Designing a nanobody against 3-dehydroquinate dehydratase

The target was 3-dehydroquinate dehydratase from Lactobacillus, possibly a single domain of it. Every structure and change in binding described here was predicted by computation, and none was observed in an experiment.

Target sequence: MNCEVRKITFDDGQVRDAFVNKQKSAAEILDYTAKLANSKHMMEWRLDCFENATQMNHVIELANEINENFPDLYLMITFRSQKNGGHTELDSEDAYLNLVKILIEFQLSDAVDIELNHTSDRVEDLIACAHRQNMHVSQSEF

Starting nanobody sequence: EVQLVESGGGLVQAGGSLRLSCVASGITLKDNVNAWYRQPPGNERDWVATIADEVTAYADSVKGRFTVSRDNAKNTLYLQMNSLEPEDTATYYCWDYNNNIWGQGTLVTVSS

Structure prediction before any mutation:
Amino acid sequence: MNCEVRKITFDDGQVRDAFVNKQKSAAEILDYTAKLANSKHMMEWRLDCFENATQMNHVIELANEINENFPDLYLMITFRSQKNGGHTELDSEDAYLNLVKILIEFQLSDAVDIELNHTSDRVEDLIACAHRQNMHVSQSEF
Amino acid sequence: EVQLVESGGGLVQAGGSLRLSCVASGITLKDNVNAWYRQPPGNERDWVATIADEVTAYADSVKGRFTVSRDNAKNTLYLQMNSLEPEDTATYYCWDYNNNIWGQGTLVTVSS
Repeated sequence: MNCEVRKITFDDGQVRDAFVNKQKSAAEILDYTAKLANSKHMMEWRLDCFENATQMNHVIELANEINENFPDLYLMITFRSQKNGGHTELDSEDAYLNLVKILIEFQLSDAVDIELNHTSDRVEDLIACAHRQNMHVSQSEF
Repeated sequence: EVQLVESGGGLVQAGGSLRLSCVASGITLKDNVNAWYRQPPGNERDWVATIADEVTAYADSVKGRFTVSRDNAKNTLYLQMNSLEPEDTATYYCWDYNNNIWGQGTLVTVSS
């Protein structure tokens, strides 16, 4: 199986190699995660590829299942917006920002990706919120 | 027609308690993600607490003192606030993530 790996640079300067999980169904996401569980790499979960990405209760349930079944896995969640090449269209920029806000509030992952090409004060607030929650941040430019 | 209406704010002495309510109409809160935010006078709106089904999360400043809950039969979100401090003085807003709808707010004033 050919595994996509990305080098992730966090805004504190830390660098990690990540296996990229772009699976569609919850079962496929968990199966792919299980195949990577013994890796020393982190996992980037491309949430925009998840078939229930806009159903936040399903997102929270799956994130909790990943964290419970793979407690040693370093997890980053990325929702790549459609304007930046993602696979799920949201109704607005506000919908993207609110989705990321919920990911941070529930501390669903060790790290989160935040796209910089949105309203700057809203982006700054998300970054500050993530840092207060002790999450690492990947700041993505486009 | 869609509305969130907060109530239960008021003046309370430090150390006291208040229970805020947020009644939804035109939407059903069951299965939604709901949150409380607050805006202190002259400051930005800050996150307080979020609830999704049985899962809750709290800002560090309110952990152990505030409890968010939801009564789906009454379509109502609650915030129980205990051990109130003057720093808790703010207008409190409820939010429905799924519809991106905010309430109009209820003022809480905590006197020393």

Residues are numbered sequentially along each chain, not by an antibody convention. The starting design sat against a largely helical face of the target. From CDR3, Tyr97 lay against the target's Met56, Asn98, Leu99 and Ile102, with Trp95 alongside and Asn100 hydrogen bonding to the target's Asn98. From CDR2, Thr50, Ala52, Val55 and Ala57 gathered around the target's Phe106, while Thr50 joined framework residues Tyr37 and Trp47 in hydrogen bonding to the target's Glu105. In CDR1, Val33 touched the target's Met56, and the backbone of Asp31 bonded to the target's Asn57.

Each mutant was made from, and compared with, the best design so far, called the template. All mutations were in the nanobody.

Mutant 1. With aspartate 31 to leucine and tyrosine 97 to asparagine, predicted affinity fell far below the template's. No reliable pose emerged. Asp31 had bonded through its backbone, which leucine shares, whereas asparagine could hardly replace a ring spanning the target's Met56, Asn98, Leu99 and Ile102. That made position 97 the likelier cause, though the two mutations were not separated.

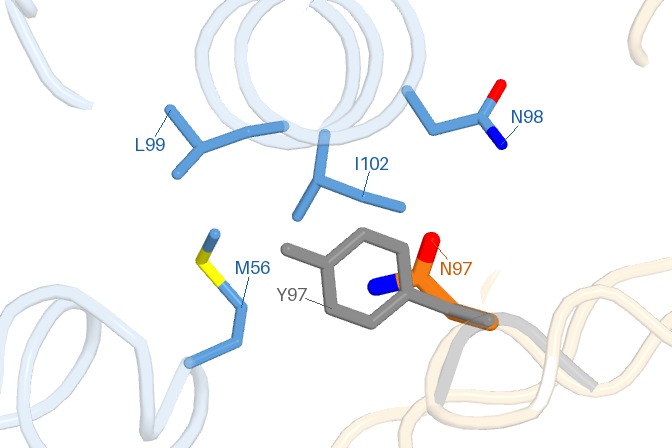
Tyrosine 97 to asparagine, overlaid on the template's pose, with the old side chain gray, the new one orange and the target's Met56, Asn98, Leu99 and Ile102 blue. Here and below, any dashes link polar atoms that lie close in one sampled model; the text goes by what most predictions agree on, which may be fewer bonds.

Mutant 2. According to the model, tyrosine 97 to alanine severely compromised binding. The nanobody could no longer be placed with confidence. Cutting this CDR3 side chain back to a methyl group presumably uncovered the mostly nonpolar patch around the target's Met56, Leu99 and Ile102.

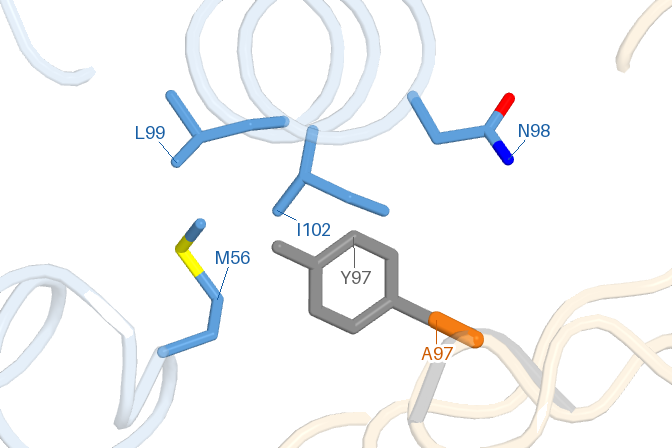
Tyrosine 97 to alanine, overlaid on the template's pose, with the target's Met56, Asn98, Leu99 and Ile102.

Mutant 3. When isoleucine 51 to proline was modeled, the complex was greatly destabilized. Ile51 had only grazed the target's Phe106, so lost contact hardly explained the lack of a credible pose. Proline restricts the backbone and has no amide hydrogen, and it may have distorted the start of CDR2.

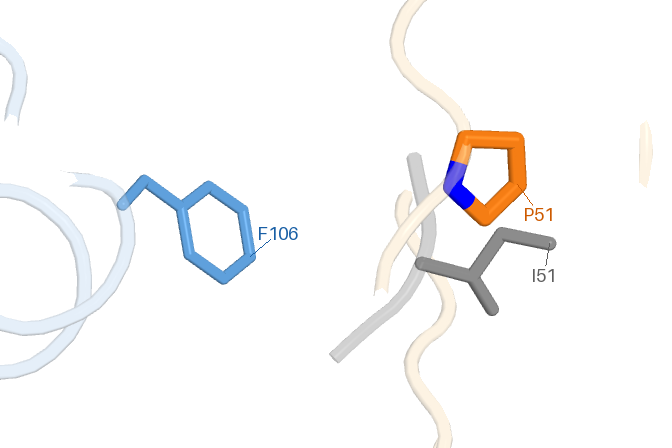
Isoleucine 51 to proline, with the target's Phe106.

Mutant 4. For valine 33 to isoleucine with tyrosine 97 to leucine, computed affinity dropped sharply. No dependable pose was found. Val33 had rested on the target's Met56, and Tyr97 on that residue and the patch beside it. Both replacements were hydrophobic, so nonpolar character alone seemed insufficient. Leucine lacks tyrosine's reach and flat face, but the mutations shared the result.

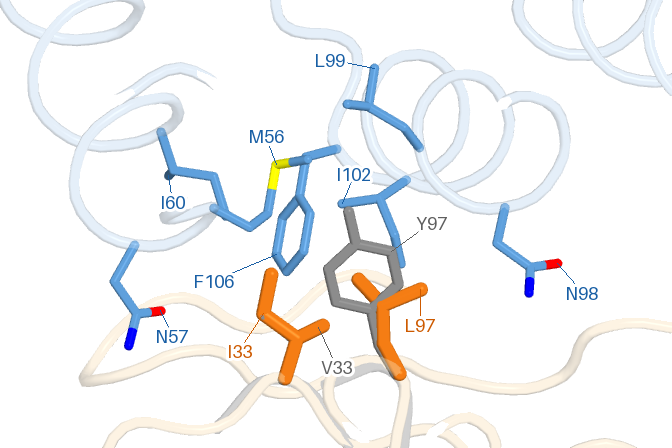
Valine 33 to isoleucine and tyrosine 97 to leucine, overlaid on the template's pose, with target residues including Met56, Leu99 and Ile102.

Mutant 5. Asparagine 32 to aspartate with asparagine 100 to glutamine appeared, in the model, to weaken binding greatly. Asn32 had lightly touched the target's Asn57, and Asn100 had hydrogen bonded to the target's Asn98. The mutant had no trustworthy pose. Either the new charge in CDR1 or the longer amide in CDR3 could have been responsible.

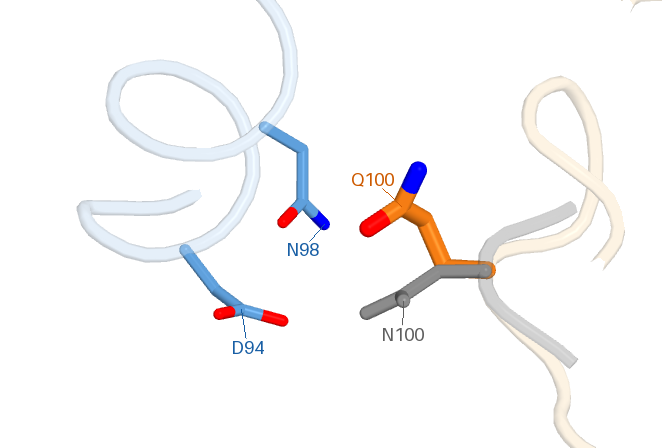
Asparagine 100 to glutamine, overlaid on the template's pose, with the target's Asp94 and Asn98.

Mutant 6. When valine 33 to isoleucine and threonine 50 to alanine were modeled together, the complex was stabilized. Valine had packed against the target's Met56, and isoleucine, one carbon larger, also reached Ile102 and Phe106. Ala50 stayed against the target's Phe106 but gave up threonine's hydrogen bond to Glu105. Fuller nonpolar packing may have outweighed that loss, although neither mutation was tested alone. Both were carried into the new template.

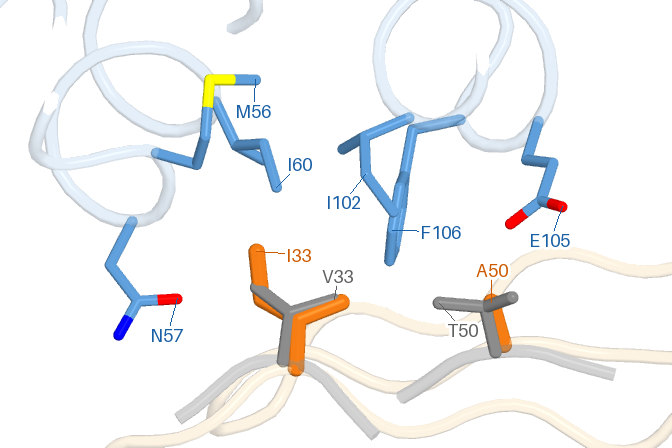
Valine 33 to isoleucine and threonine 50 to alanine, with target residues including Met56, Ile102, Glu105 and Phe106.

Mutant 7. With alanine 52 to asparagine, predicted affinity stayed about level with the template's. This CDR2 position exchanged packing on the target's Phe106 for a hydrogen bond to the target's Asn57. Nearby, Ile33 gained contact with the target's Asn57 and Ile60, while Val55 lost its contact with Ile60. Gains and losses apparently balanced, and the template was unchanged.

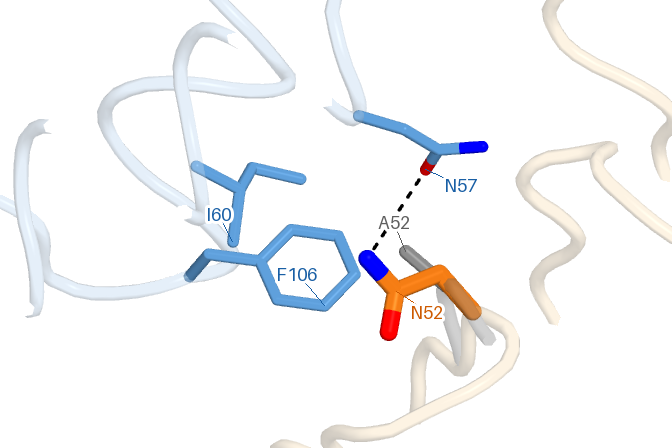
Alanine 52 to asparagine, with the target's Asn57, Ile60 and Phe106.

Mutant 8. By the calculation, isoleucine 51 to tyrosine with threonine 56 to tryptophan badly compromised binding. Both CDR2 positions merely brushed the target's Phe106, before and after, so the large rings added no real packing. Contact with the target's Lys101 passed from the nanobody's Trp95 to its Tyr37. These small shifts did not explain so large a loss.

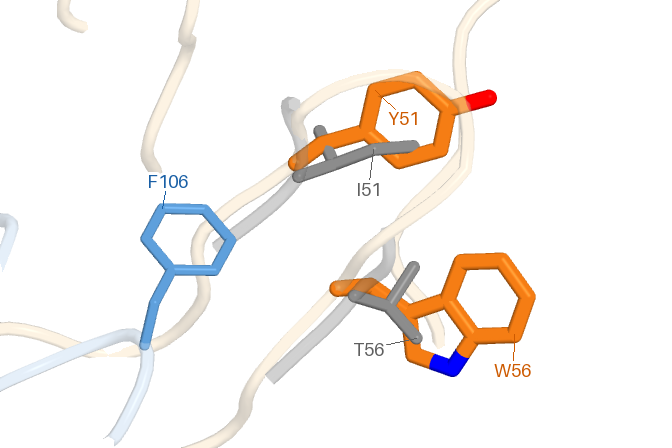
Isoleucine 51 to tyrosine and threonine 56 to tryptophan, with the target's Phe106.

Mutant 9. When alanine 52 to isoleucine was modeled, the complex was strongly destabilized. Alanine had fitted against the target's Phe106, but isoleucine gave no convincing pose. Since asparagine had been tolerated, size alone was an unlikely explanation. Isoleucine branches close to the backbone, where room may have been short, and its side chain cannot hydrogen bond to the target's Asn57.

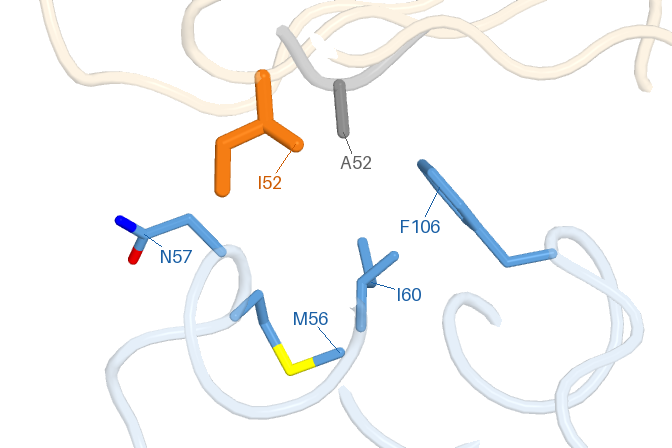
Alanine 52 to isoleucine, with the target's Met56, Asn57, Ile60 and Phe106.

Mutant 10. With tyrosine 97 to serine, expected affinity was far lower than the template's. The pose became uncertain. Serine offered a hydroxyl but no ring to cover the target's Met56, Asn98, Leu99 and Ile102, which suggested that tyrosine's value lay largely in its aromatic bulk.

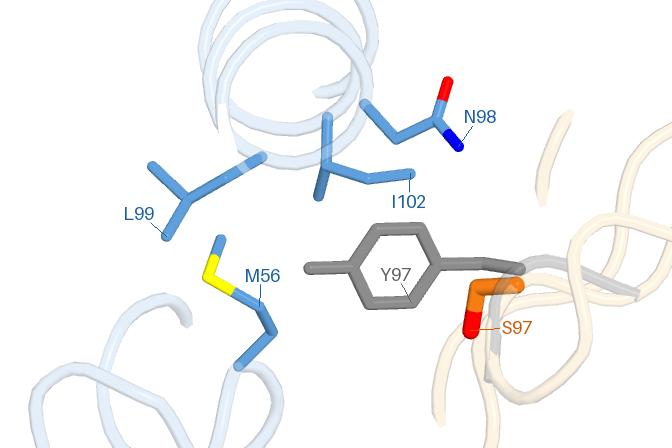
Tyrosine 97 to serine, overlaid on the template's pose, with the target's Met56, Asn98, Leu99 and Ile102.

Mutant 11. In the model, asparagine 100 to leucine appeared to damage binding severely. In this template Asn100 only skimmed the target's Asp94 and Asn98, yet replacing it left no reliable pose. Leucine may have suited those polar neighbors poorly. Alternatively, asparagine may have helped shape CDR3, which would also fit the loss seen with glutamine in mutant 5.

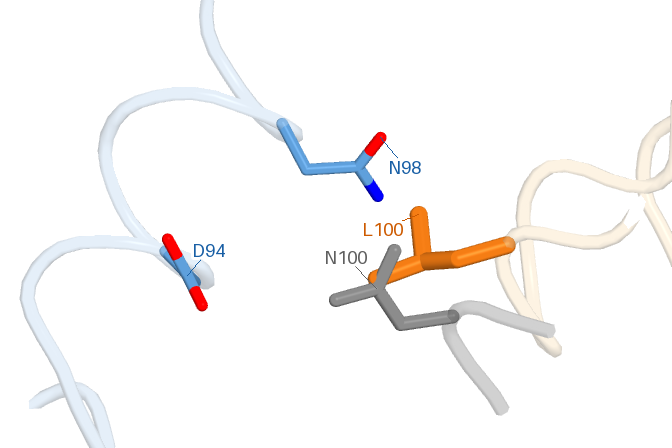
Asparagine 100 to leucine, with the target's Asp94 and Asn98.

Mutant 12. When tryptophan 95 to histidine was modeled, the complex lost much of its stability. Trp95 had spread across the target's Asn98, Lys101 and Ile102, and the mutant could not be confidently positioned. Histidine's smaller, more polar ring probably could not cover the same surface.

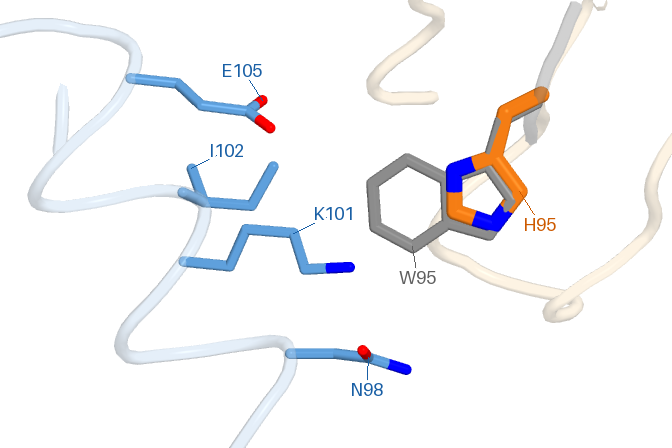
Tryptophan 95 to histidine, overlaid on the template's pose, with the target's Asn98, Lys101, Ile102 and Glu105.

Mutant 13. For isoleucine 33 to threonine with alanine 52 to tryptophan, predicted affinity fell steeply. Ile33 had packed against the target's Met56, Ile102 and Phe106, and Ala52 against that same phenylalanine. No credible pose remained. Threonine brought a hydroxyl to a nonpolar spot, and tryptophan may have overfilled a tight one, so either could have contributed.

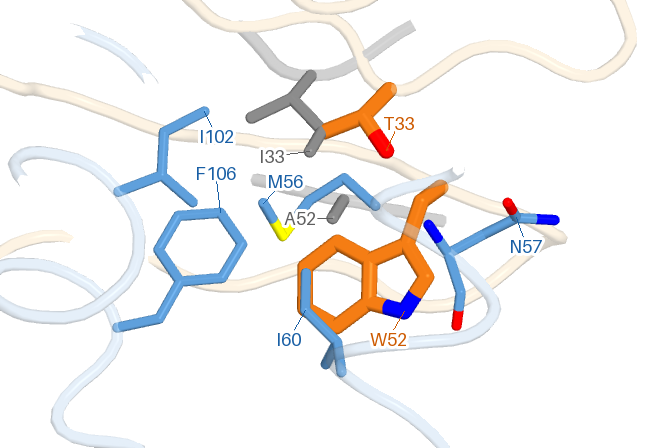
Isoleucine 33 to threonine and alanine 52 to tryptophan, with target residues including Met56, Ile102 and Phe106.

Mutant 14. Aspartate 53 to glycine appeared to weaken computed binding. Both residues made only glancing contact with the target's Asn57, so the contacts offered no explanation. Glycine may have left CDR2 more flexible and costlier to hold in place.

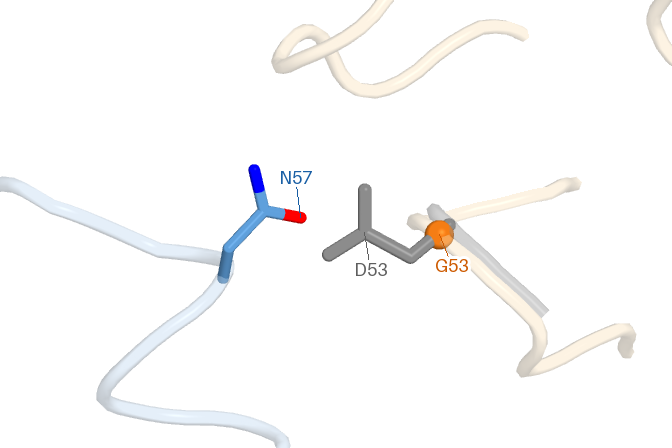
Aspartate 53 to glycine, with the target's Asn57.

Mutant 15. When valine 55 to arginine was modeled, the complex became more stable. Valine had packed against the target's Ile60 and Phe106, whereas arginine lay against its Asn64. A long side chain with a charged tip plausibly suited this more polar border of the hydrophobic patch, although it formed no hydrogen bond or salt bridge in this model. Arg55 joined Ile33 and Ala50 in the template.

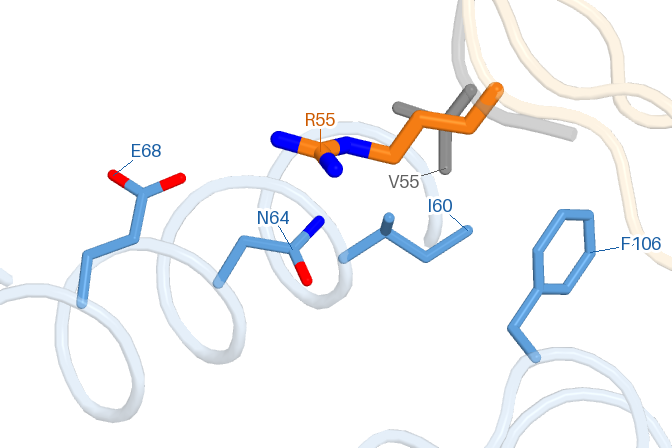
Valine 55 to arginine, with the target's Ile60, Asn64, Glu68 and Phe106.

Mutant 16. With tyrosine 97 to serine, now on the Arg55 template, predicted affinity dropped far below the template's. Tyr97 had still covered the target's Met56, Asn98, Leu99 and Ile102, and serine again gave no dependable pose. The gain in CDR2 evidently could not make up for losing the CDR3 ring.

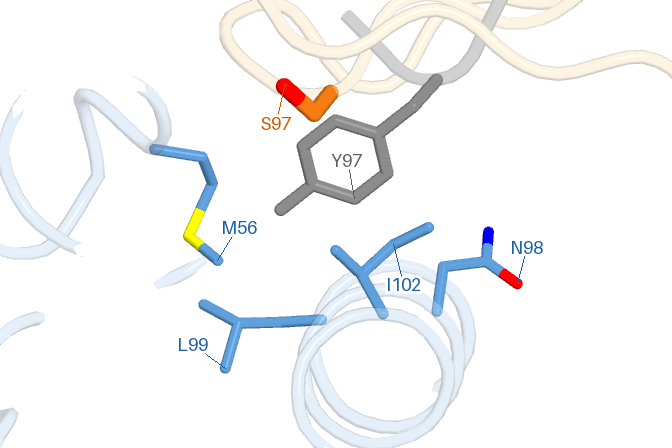
Tyrosine 97 to serine, with the target's Met56, Asn98, Leu99 and Ile102.

Mutant 17. According to the model, alanine 50 to threonine with alanine 52 to asparagine boosted binding. Both positions kept their packing against the target's Phe106, while Thr50 recovered the hydrogen bond to the target's Glu105 and Asn52 made one to its Asn57. Arg55 now bonded to the target's Asn64 and to the backbone of Phe106, and also packed against that residue, while Ile33 lost contact with it. Asn52 alone had been neutral on an earlier template, so the gain may have come from Thr50 or from cooperation among positions 50, 52 and 55. Both mutations were kept.

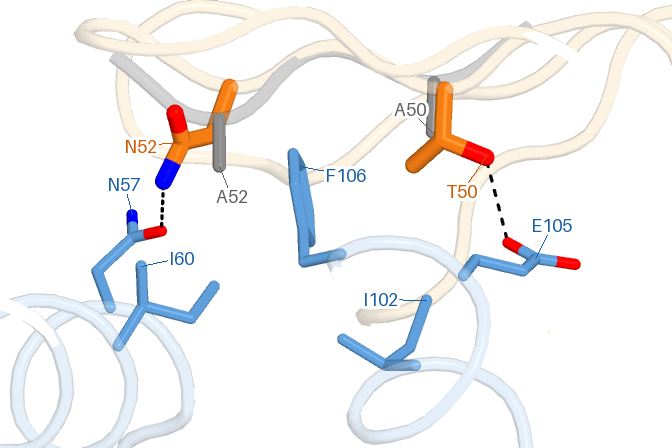
Alanine 50 to threonine and alanine 52 to asparagine, with target residues including Asn57, Glu105 and Phe106.

Mutant 17 was the best design overall, with a confidently modeled interface and predicted binding far better than the starting design's. With Thr50 restored, it differed from the start by valine 33 to isoleucine, alanine 52 to asparagine and valine 55 to arginine.

Final nanobody sequence: EVQLVESGGGLVQAGGSLRLSCVASGITLKDNINAWYRQPPGNERDWVATINDERTAYADSVKGRFTVSRDNAKNTLYLQMNSLEPEDTATYYCWDYNNNIWGQGTLVTVSS

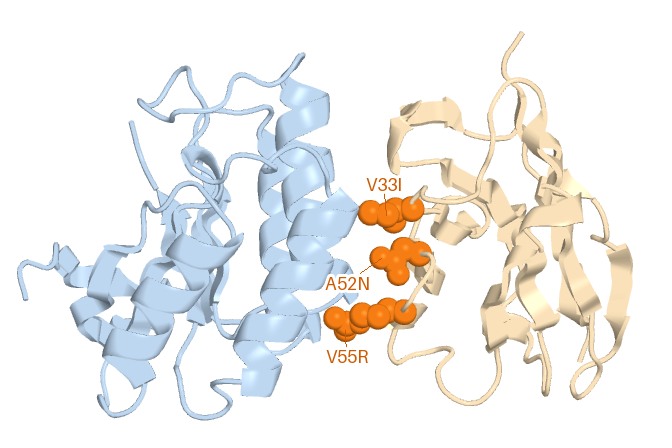
The final complex, with the target pale blue, the nanobody pale orange and the side chains that differ from the start as orange spheres.

The predictions favored a binder that covered the target's hydrophobic patch and hydrogen bonded around its edge. The nanobody's Tyr97 and Trp95 supplied large aromatic surfaces over the target's Asn98 and Ile102, with Tyr97 extending to Met56 and Leu99, and isoleucine at nanobody position 33 added nonpolar packing. Around the target's Phe106, the favored side chains could both pack and hydrogen bond: Thr50 to the target's Glu105, Asn52 to its Asn57, and Arg55 to its Asn64. The nanobody's Tyr37 and Trp47 also bonded to Glu105, though neither was varied, and its Asn100 bonded to the target's Asn98.

The predictions argued against smaller side chains at nanobody positions 95 and 97, bulky hydrophobic ones at 52, proline at 51, large rings at 51 and 56 together, glycine at 53 and leucine at 100. The model thus favored keeping the CDR3 aromatics intact and giving CDR2 polar side chains that reached partners on the rim of the patch.